# Nanobody substitutions against a DUF2116 zinc-ribbon protein

The target is a DUF2116 family Zn-ribbon domain-containing protein from Sphingobacteriaceae.

Target sequence: MKTDIAPIKIHCEECNEILHGRTDKRFCSDLCRTSFNNRRRQKEAAIDPPFIQEIPKVILKNYRILRKLSAGEKITVKKSMLEKQGFNFKFMTSYYTTLDGDIYHFCFDLGYLPIKSDRILIVNQPSQIEI

Starting nanobody, numbered sequentially along the chain: EVQLVESGGGLVQTGDSLRLSCAASGSTDSFDFVAWFRQAPGKQRELVARVLLENYTEYADFAKVRFTISRDTAKQTVYLQMSSLRPEDTAVYYCAVSDVYIKYWGQGTQVTVSS

Folding the sequences together gives this model.
């Protein structure tokens, strides 16, 4: 009687069907790979509080408001102009304290500084997005 | 790359007027923000007045009525007109030009107001 040793069977990590071919294969198809990766990303997102996904969107909206109003130039605008656009003064990516003691808040490379007469000075500073 | 030289300081009496000048040489693109500061003996340097961009002007409370900052872009010169001077205005006055990150200082000019 001959002793048979069954081949080691490798299974798709998503659908659990037997894989054929290379022993380092993890998925039977691109569909299974995509489904597995999507489910893993959803698990990771589900452990974060909702604000982890929402606050970056607010900062991006702020950036787009600043970009629209300044068009890449140093300018002043009325604070009410930012408020009308739905600008949220609470959230930013960074700040910089100037030599004059002012504190610029930045949404990426666009900064804003409250000044007298209810105006906001908008500036561009590329160094604020250097990692 | 920008050099600043203040002038117009001196010894004056209470109630006098003085005009300080700050001549700039070098690149023009760094002059979006211009300011005057002062430092009295034993005190921290403090802002007197500034111009942001072309025409937005801010003054310290002690300067609002008595001092006027101006600039002449063609001459690359910043001025501080001081009137009704008081002994407490005695300080070294410094001119500065800047943007968000870069700041250039003058060497200062002494103003002394006797009683």
């Amino acid at each position: 009687m001959k002793t048979d040793i069954a081949p080691i069977k490798i299974h798709c990590e998503e659908c659990n069907e037997i894989l054929h071919g290379r022993t380092d294969k993890r998925f039977c198809s691109d569909l299974c790979r995509t489904s597995f990766n999507n489910r893993r990303r959803q698990k990771e997102a589900a452990i974060d509080p909702p604000f982890i996904q929402e606050i970056p969107k607010v900062i991006l909206k702020n950036y787009r408001i600043l970009r629209k109003l300044s068009a890449g130039e140093k300018i002043t605008v009325k604070k009410s102009m930012l408020e009308k656009q739905g600008f949220n003064f609470k959230f930013m990516t960074s700040y910089y304290t100037t030599l004059d003691g002012d504190i610029y808040h930045f949404c990426f490379d666009l900064g804003y500084l409250p000044i007298k007469s209810d105006r906001i000075l908008i500036v561009n500073q590329p160094s604020q997005i250097e990692i | 790359e920008v050099q600043l030289v203040e002038s117009g300081g001196g010894l004056v009496q209470t109630g006098d007027s003085l005009r300080l000048s700050c001549a700039a040489s070098g690149s023009t693109d760094s002059f979006d923000f211009v300011a005057w500061f002062r430092q009295a003996p034993g005190k921290q340097r403090e802002l007197v007045a500034r111009v942001l961009l072309e025409n937005y002007t801010e003054y310290a409370d002690f300067a609002k009525v008595r001092f006027t900052i101006s600039r002449d872009t063609a001459k690359q010169t910043v001025y501080l007109q001081m009137s009704s001077l008081r002994p407490e205005d005695t300080a070294v006055y410094y001119c500065a030009v800047s943007d968000v990150y870069i700041k250039y200082w003058g060497q200062g000019t002494q103003v002394t107001v006797s009683s």

All structures here, and all verdicts on whether binding rises, falls or holds, are computed rather than measured.

## CDR1 and CDR2 around target Lys74

Problem: Were the binder to carry Asp32Leu, how would it fare against the incumbent, the best design so far?

Solution: Likely far worse. In the starting design, CDR1's Asp32 forms a salt bridge with target Lys74. Leucine cannot pair with that charge, which may be why the mutant has no reliable predicted pose.

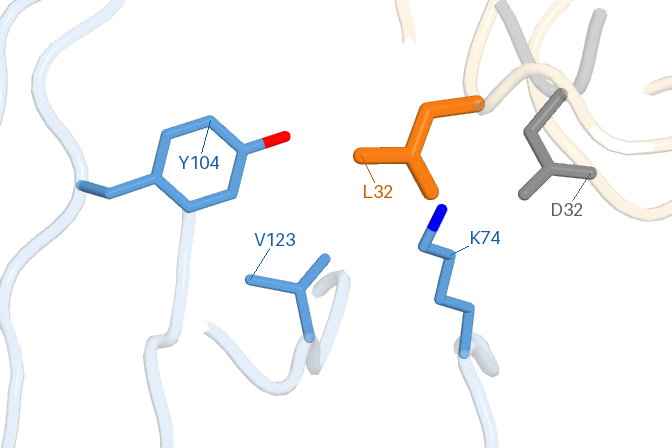
Asp32Leu overlaid on the earlier pose, with the old side chain gray, the new one orange, and target Lys74, Tyr104 and Val123 blue. The close-ups each come from a single predicted structure, whose polar contacts are dashed; the description keeps to bonds found in a majority of the models.

Problem: Does Leu53Asp damage binding?

Solution: It does; predicted binding suffers badly. CDR2's Leu53 rests against target Lys74, Ile75 and Leu121, whereas the mutant cannot be placed with confidence. A carboxylate is probably costly in this partly greasy spot.

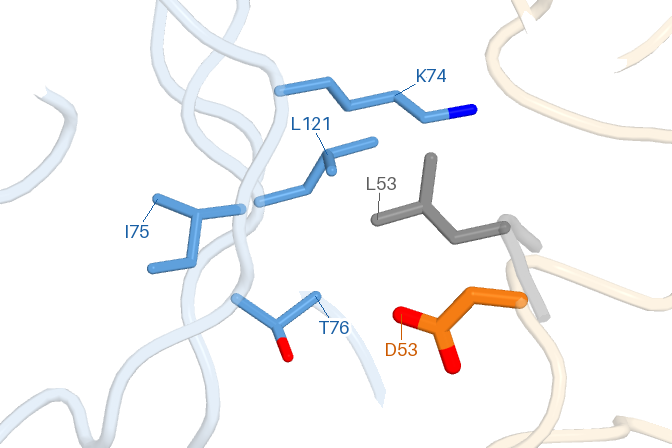
Leu53Asp beside target Lys74, Ile75, Thr76 and Leu121.

Problem: Which direction does binding move with Ser30Lys?

Solution: Sharply downward, by prediction. Ser30 in CDR1 has no steady target contact to lose, so the contacts do not explain why the mutant's pose becomes uncertain.

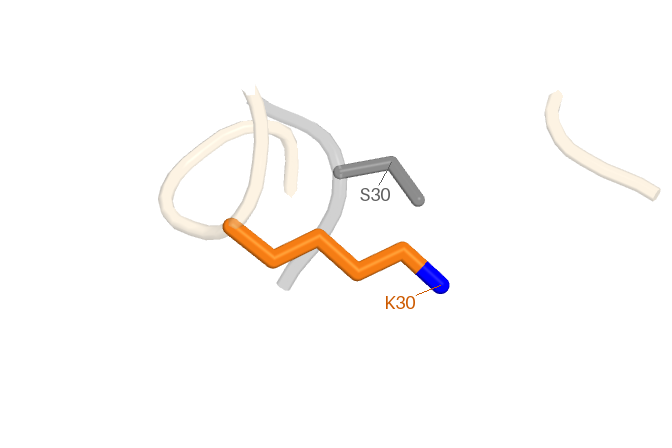
Ser30Lys overlaid on the earlier pose, with no target residue near enough to draw.

Problem: Is the mutant with Asp32Asn, Phe33Tyr and Leu52Phe a weaker or stronger partner?

Solution: Weaker, the prediction suggests. The original residues touch target Lys74, Leu121 and Ile115, respectively, and no dependable pose emerges once they change. Losing Asp32's charge is a plausible cause, though no substitution is isolated.

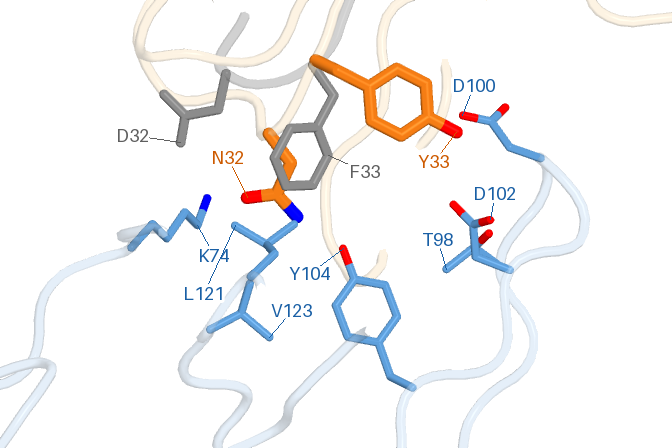
Phe33Tyr and Asp32Asn overlaid on the earlier pose, near target Lys74, Asp102, Tyr104 and Leu121.

## The CDR loops along the target's strands and helix

Problem: Does Tyr101Ala make the binder stickier?

Solution: No, it is modelled as less sticky. CDR3's Tyr101 lies against target Tyr96, Gln125 and Ser127 and hydrogen-bonds to the helical Ser127 and Gln128. Alanine offers neither ring nor hydroxyl, which may account for the mutant's unresolved placement.

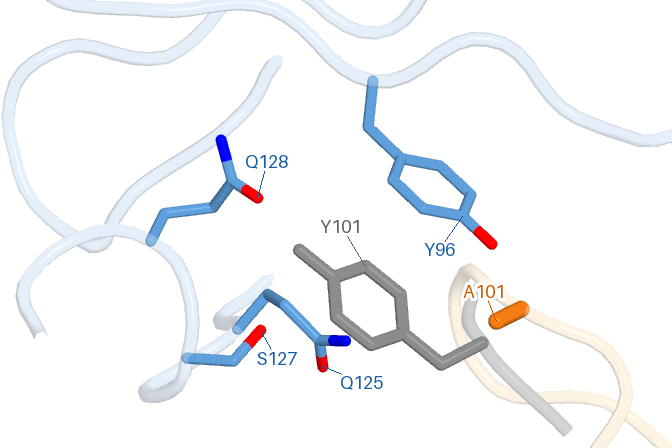
Tyr101Ala with target Tyr96, Gln125, Ser127 and Gln128.

Problem: Does the mutant with only Asp32Asn and Leu52Phe bind less or more avidly than the incumbent?

Solution: Far less avidly, as computed, and without a trustworthy pose. Asparagine keeps roughly the shape of Asp32 but cannot form its salt bridge to target Lys74. That again suggests charge matters, although the ring introduced by target Ile115 could contribute.

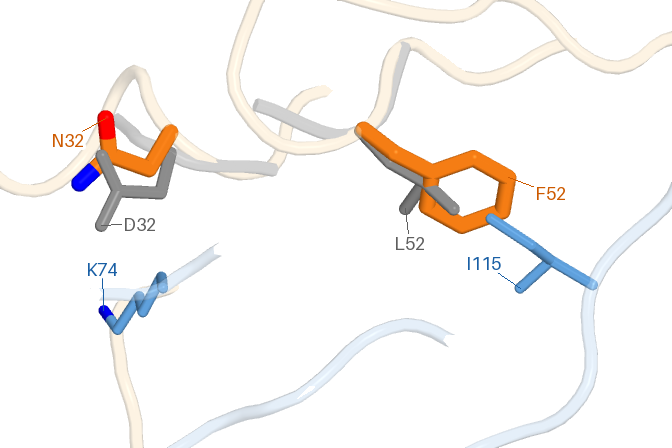
Leu52Phe and Asp32Asn overlaid on the earlier pose, with target Lys74 and Ile115.

Problem: How would a binder carrying Arg50Lys and Leu52Phe fare?

Solution: Likely better, and this CDR2 mutant becomes the incumbent. Lys50 keeps the salt bridge to target Asp102, and Phe52 still meets target Ile115. Binder Glu54 gains a hydrogen bond to target Thr76, while Phe33 leaves target Leu121 and Leu53 leaves target Ile75. The larger ring may suit this hydrophobic strand, but neither substitution can be credited alone.

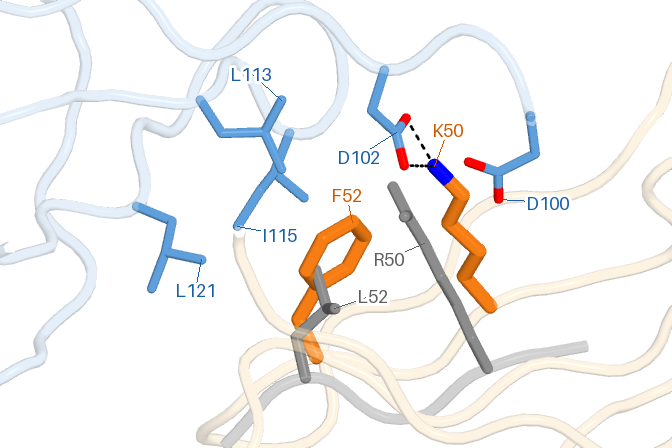
Leu52Phe and Arg50Lys with target Asp100, Asp102, Leu113, Ile115 and Leu121.

Problem: Do Phe31Tyr and Phe33Tyr harm binding?

Solution: They do; computed binding suffers. CDR1 position 31 only grazes target Lys74 either way. Phe33, which now rests on target Asp102, becomes a tyrosine that merely brushes target Asp100 and Tyr104. Despite added packing elsewhere, binder Lys103 loses its salt bridge to Asp100 and binder Glu58 nears the like-charged Asp102, suggesting poorer electrostatics.

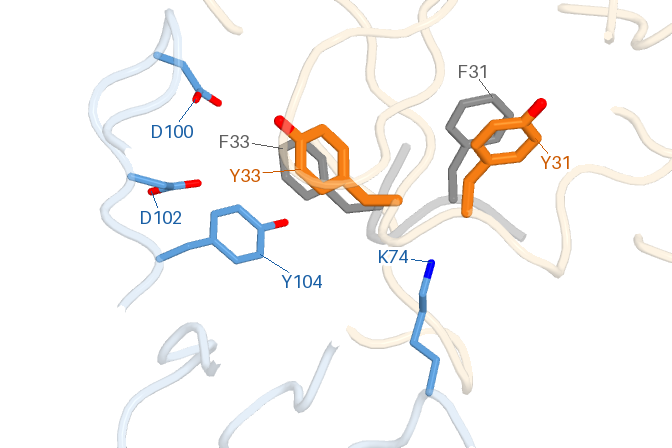
Phe31Tyr and Phe33Tyr with target Lys74, Asp100, Asp102 and Tyr104.

Problem: Which way does binding move with Leu53Trp, Tyr56Asp and Lys103Tyr?

Solution: Downward, in the prediction. Trp53 keeps contact with target Lys74 but not Leu121. Asp56 gains a salt bridge to target Arg119 but leaves Thr76, and Tyr103 trades the salt bridge with target Asp100 for a hydrogen bond and nearby packing. Binder Glu54 also loses its hydrogen bond to Thr76. The losses apparently outweigh the gains.

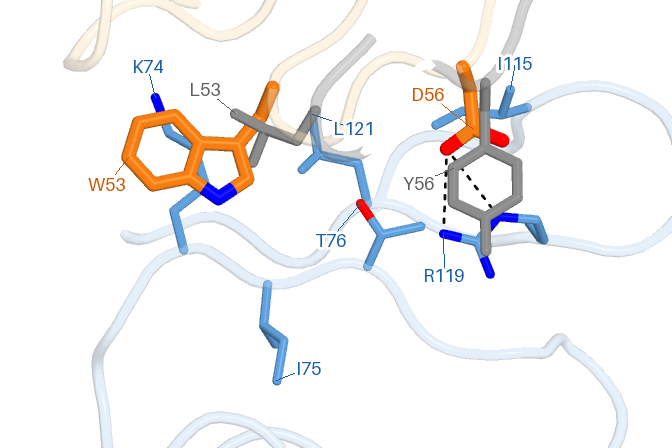
Tyr56Asp and Leu53Trp near target Lys74, Thr76, Ile115, Arg119 and Leu121.

Problem: Do Glu54Gln and Glu58Phe make a weaker or stronger partner?

Solution: A much weaker one is expected, with a different pose. Gln54 has no stable contact in place of the bond to target Thr76. Phe58 meets target Leu121, whereas Glu58 lay along target Ile115 and Lys116 and bonded to the latter's backbone. These polar contacts may help orient CDR2.

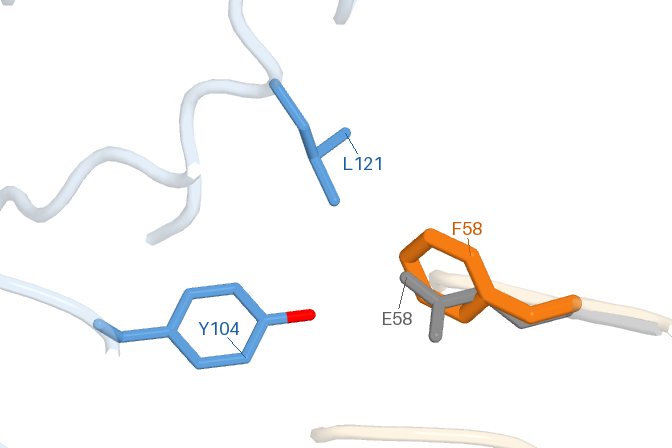
Glu58Phe by target Tyr104 and Leu121, with the old binder overlaid on the new pose.

Problem: Do Asp32Ile, Glu54Trp and Val100Leu make the binder stickier?

Solution: No, far less sticky by prediction, with no convincing pose. Hydrophobic side chains replace the acids that engaged target Lys74, Tyr104 and Thr76. Leucine may also crowd Val100's niche among target Tyr96, Tyr104, Phe106 and Gln125, but these effects cannot be separated.

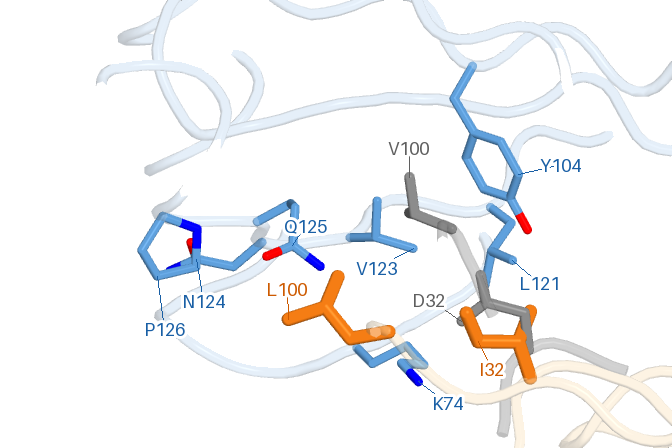
Val100Leu and Asp32Ile overlaid on the earlier pose, near target Lys74, Tyr104, Val123 and Gln125.

Problem: Does the Lys50Ala mutant bind less or more avidly than the incumbent?

Solution: Less avidly, as modelled. The salt bridge to target Asp102 disappears, alanine finds no lasting contact, and the binder sits differently. A positive charge here probably helps anchor it.

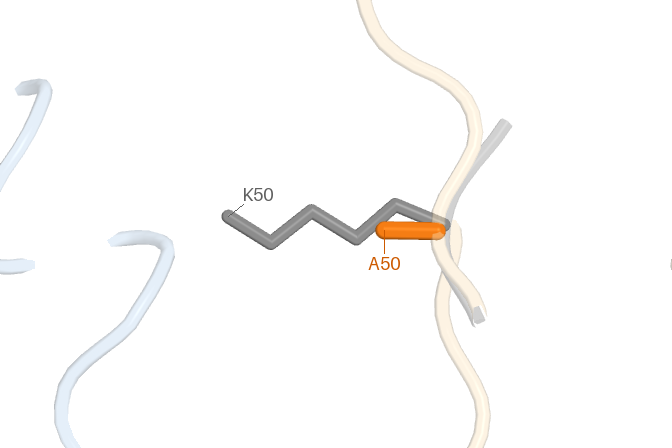
Lys50Ala, with the old binder overlaid on the new pose and no target residue close enough to show.

Problem: Were the binder to carry Tyr56Leu and Val100Ser, how would it fare?

Solution: Likely far worse, and its placement is uncertain. Tyr56 had covered target Thr76, Ile115 and Arg119, making a hydrogen bond to Arg119 that leucine's side chain cannot. Small, polar serine seems a poor match for the target aromatics around Val100. Either substitution could be responsible.

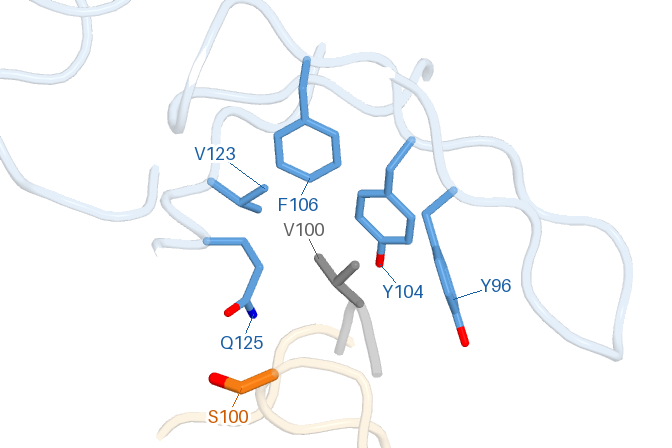
Val100Ser overlaid on the earlier pose, among target Tyr96, Tyr104, Phe106, Val123 and Gln125.

## The target's Thr76 strand and acidic patch

Problem: Do Ser30Lys, Lys50Arg and Glu54Asp damage binding?

Solution: They don't; predicted binding improves, and all three enter the incumbent. Lys30, harmful alone in the starting design, keeps the backbone hydrogen bond to target Lys74 that Ser30 has since acquired. Arg50 preserves the bridge to target Asp102.

Asp54 retains the hydrogen bond to target Thr76, adds one to its backbone, and nestles against Ile75 and Thr76. Binder Phe52 spreads onto target Thr76 and Leu121, though Tyr56 loses its bond to target Arg119. The shorter acid may let CDR2 sit closer, but its contribution is not isolated.

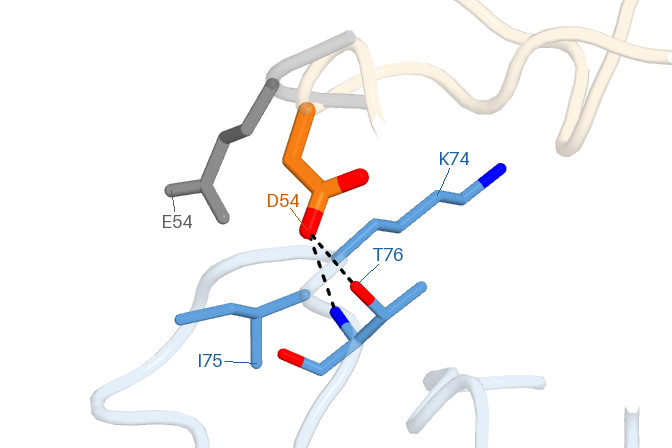
Glu54Asp by target Lys74, Ile75 and Thr76, with the old binder overlaid on the new pose.

Problem: Where does binding go with Arg50Ala, Asp54Glu and Tyr56Leu?

Solution: Steeply downward, as computed, leaving no credible pose. The mutant removes the charge facing target Asp102, lengthens the acid fitted to target Thr76, and drops the ring over target Ile115 and Arg119. Any of these may contribute.

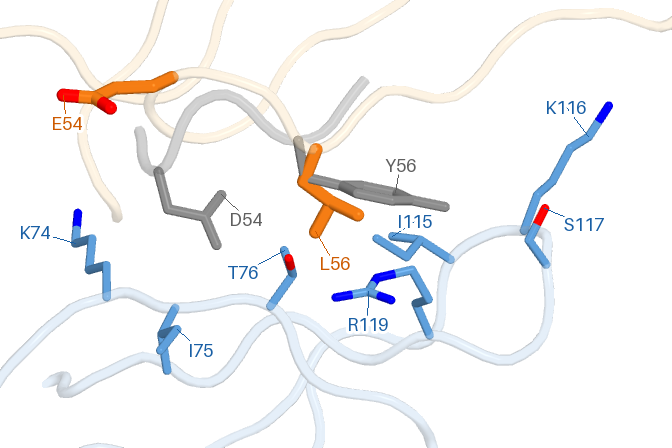
Tyr56Leu and Asp54Glu overlaid on the earlier pose, near target Ile75, Thr76, Ile115 and Arg119.

Problem: Is the Lys103Thr mutant a weaker or stronger partner?

Solution: Much weaker, the prediction indicates. CDR3's Lys103 forms a salt bridge with target Asp100, which short, neutral threonine scarcely reaches. New packing by binder Glu58 and Trp105 apparently cannot replace that charge pair.

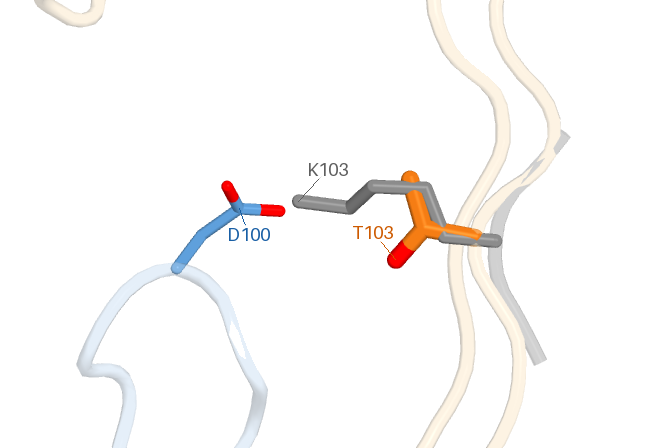
Lys103Thr beside target Asp100.

Problem: Does Asp54Asn make the binder stickier?

Solution: No, it is expected to be far less sticky. Asn54 still touches target Thr76 but loses the hydrogen bonds to it and the contact with target Ile75. Binder Phe52 also leaves Thr76, and framework Asp61 loses its salt bridge to target Lys116. Since the side chains are similar in size, the carboxylate's ability to accept hydrogen bonds probably matters.

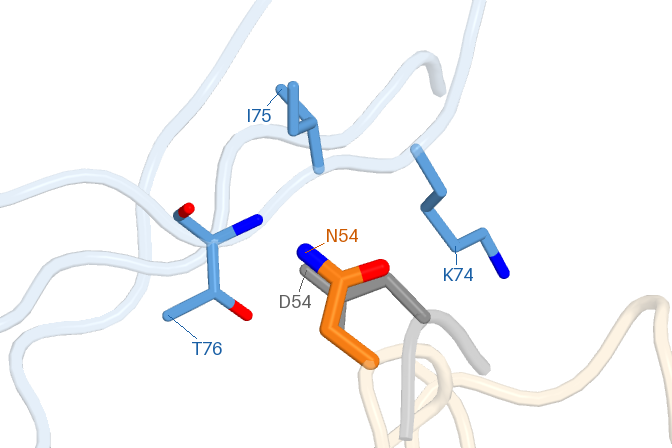
Asp54Asn with target Lys74, Ile75 and Thr76.

Problem: Does the Leu53Ala mutant bind less or more avidly than the incumbent?

Solution: More avidly, by prediction, so the substitution is kept. Leu53 by now touches only target Lys74, and alanine maintains that contact. Binder Asp99 in CDR3 gains a salt bridge to Lys74, perhaps because the smaller neighbour gives the lysine room.

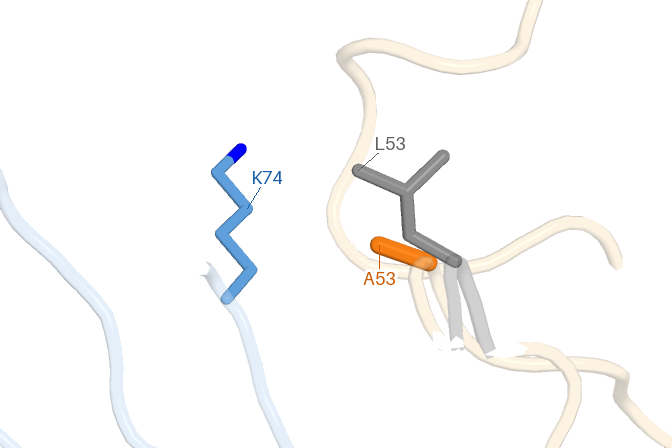
Leu53Ala beside target Lys74.

## The whole interface

The best design overall carries Ser30Lys, Leu52Phe, Leu53Ala and Glu54Asp, with Arg50 restored. Its interface is confidently modelled, and it is predicted to bind far better than the starting nanobody.

Final sequence: EVQLVESGGGLVQTGDSLRLSCAASGSTDKFDFVAWFRQAPGKQRELVARVFADNYTEYADFAKVRFTISRDTAKQTVYLQMSSLRPEDTAVYYCAVSDVYIKYWGQGTQVTVSS

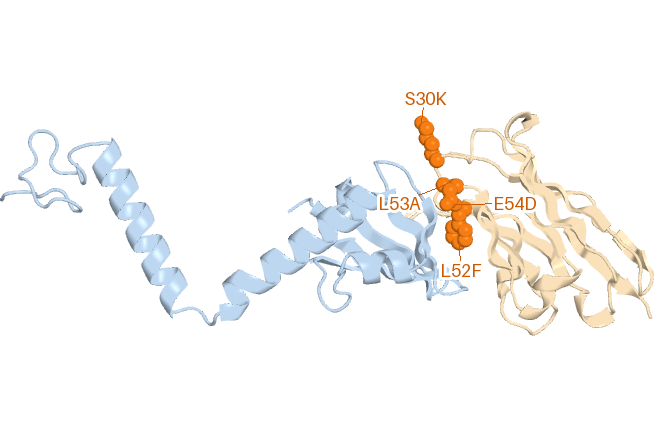
The final complex, with the target pale blue, the binder pale orange, and side chains that differ from the start as orange spheres.

The predictions favor complementary charges: binder Asp32 and Asp99 at target Lys74, arginine or lysine at binder position 50 for target Asp102, and binder Lys103 for target Asp100. In CDR2 they favor aspartate at 54 to hydrogen-bond with target Thr76, and a small nonpolar residue at 53.

The favored design also lays binder Phe52 and Tyr56 over target Ile115, sets Val100 among the target's aromatics, and bonds Glu58 to the backbone of target Lys116, although these positions change only in combination. Binder Tyr101 supplies a ring and hydrogen bonds at the target's helix. The predictions argue against trimming that tyrosine, neutralizing binder positions 32, 50, 54 or 103, or placing an acid at 53. Lysine at 30 appears acceptable only in a suitable background.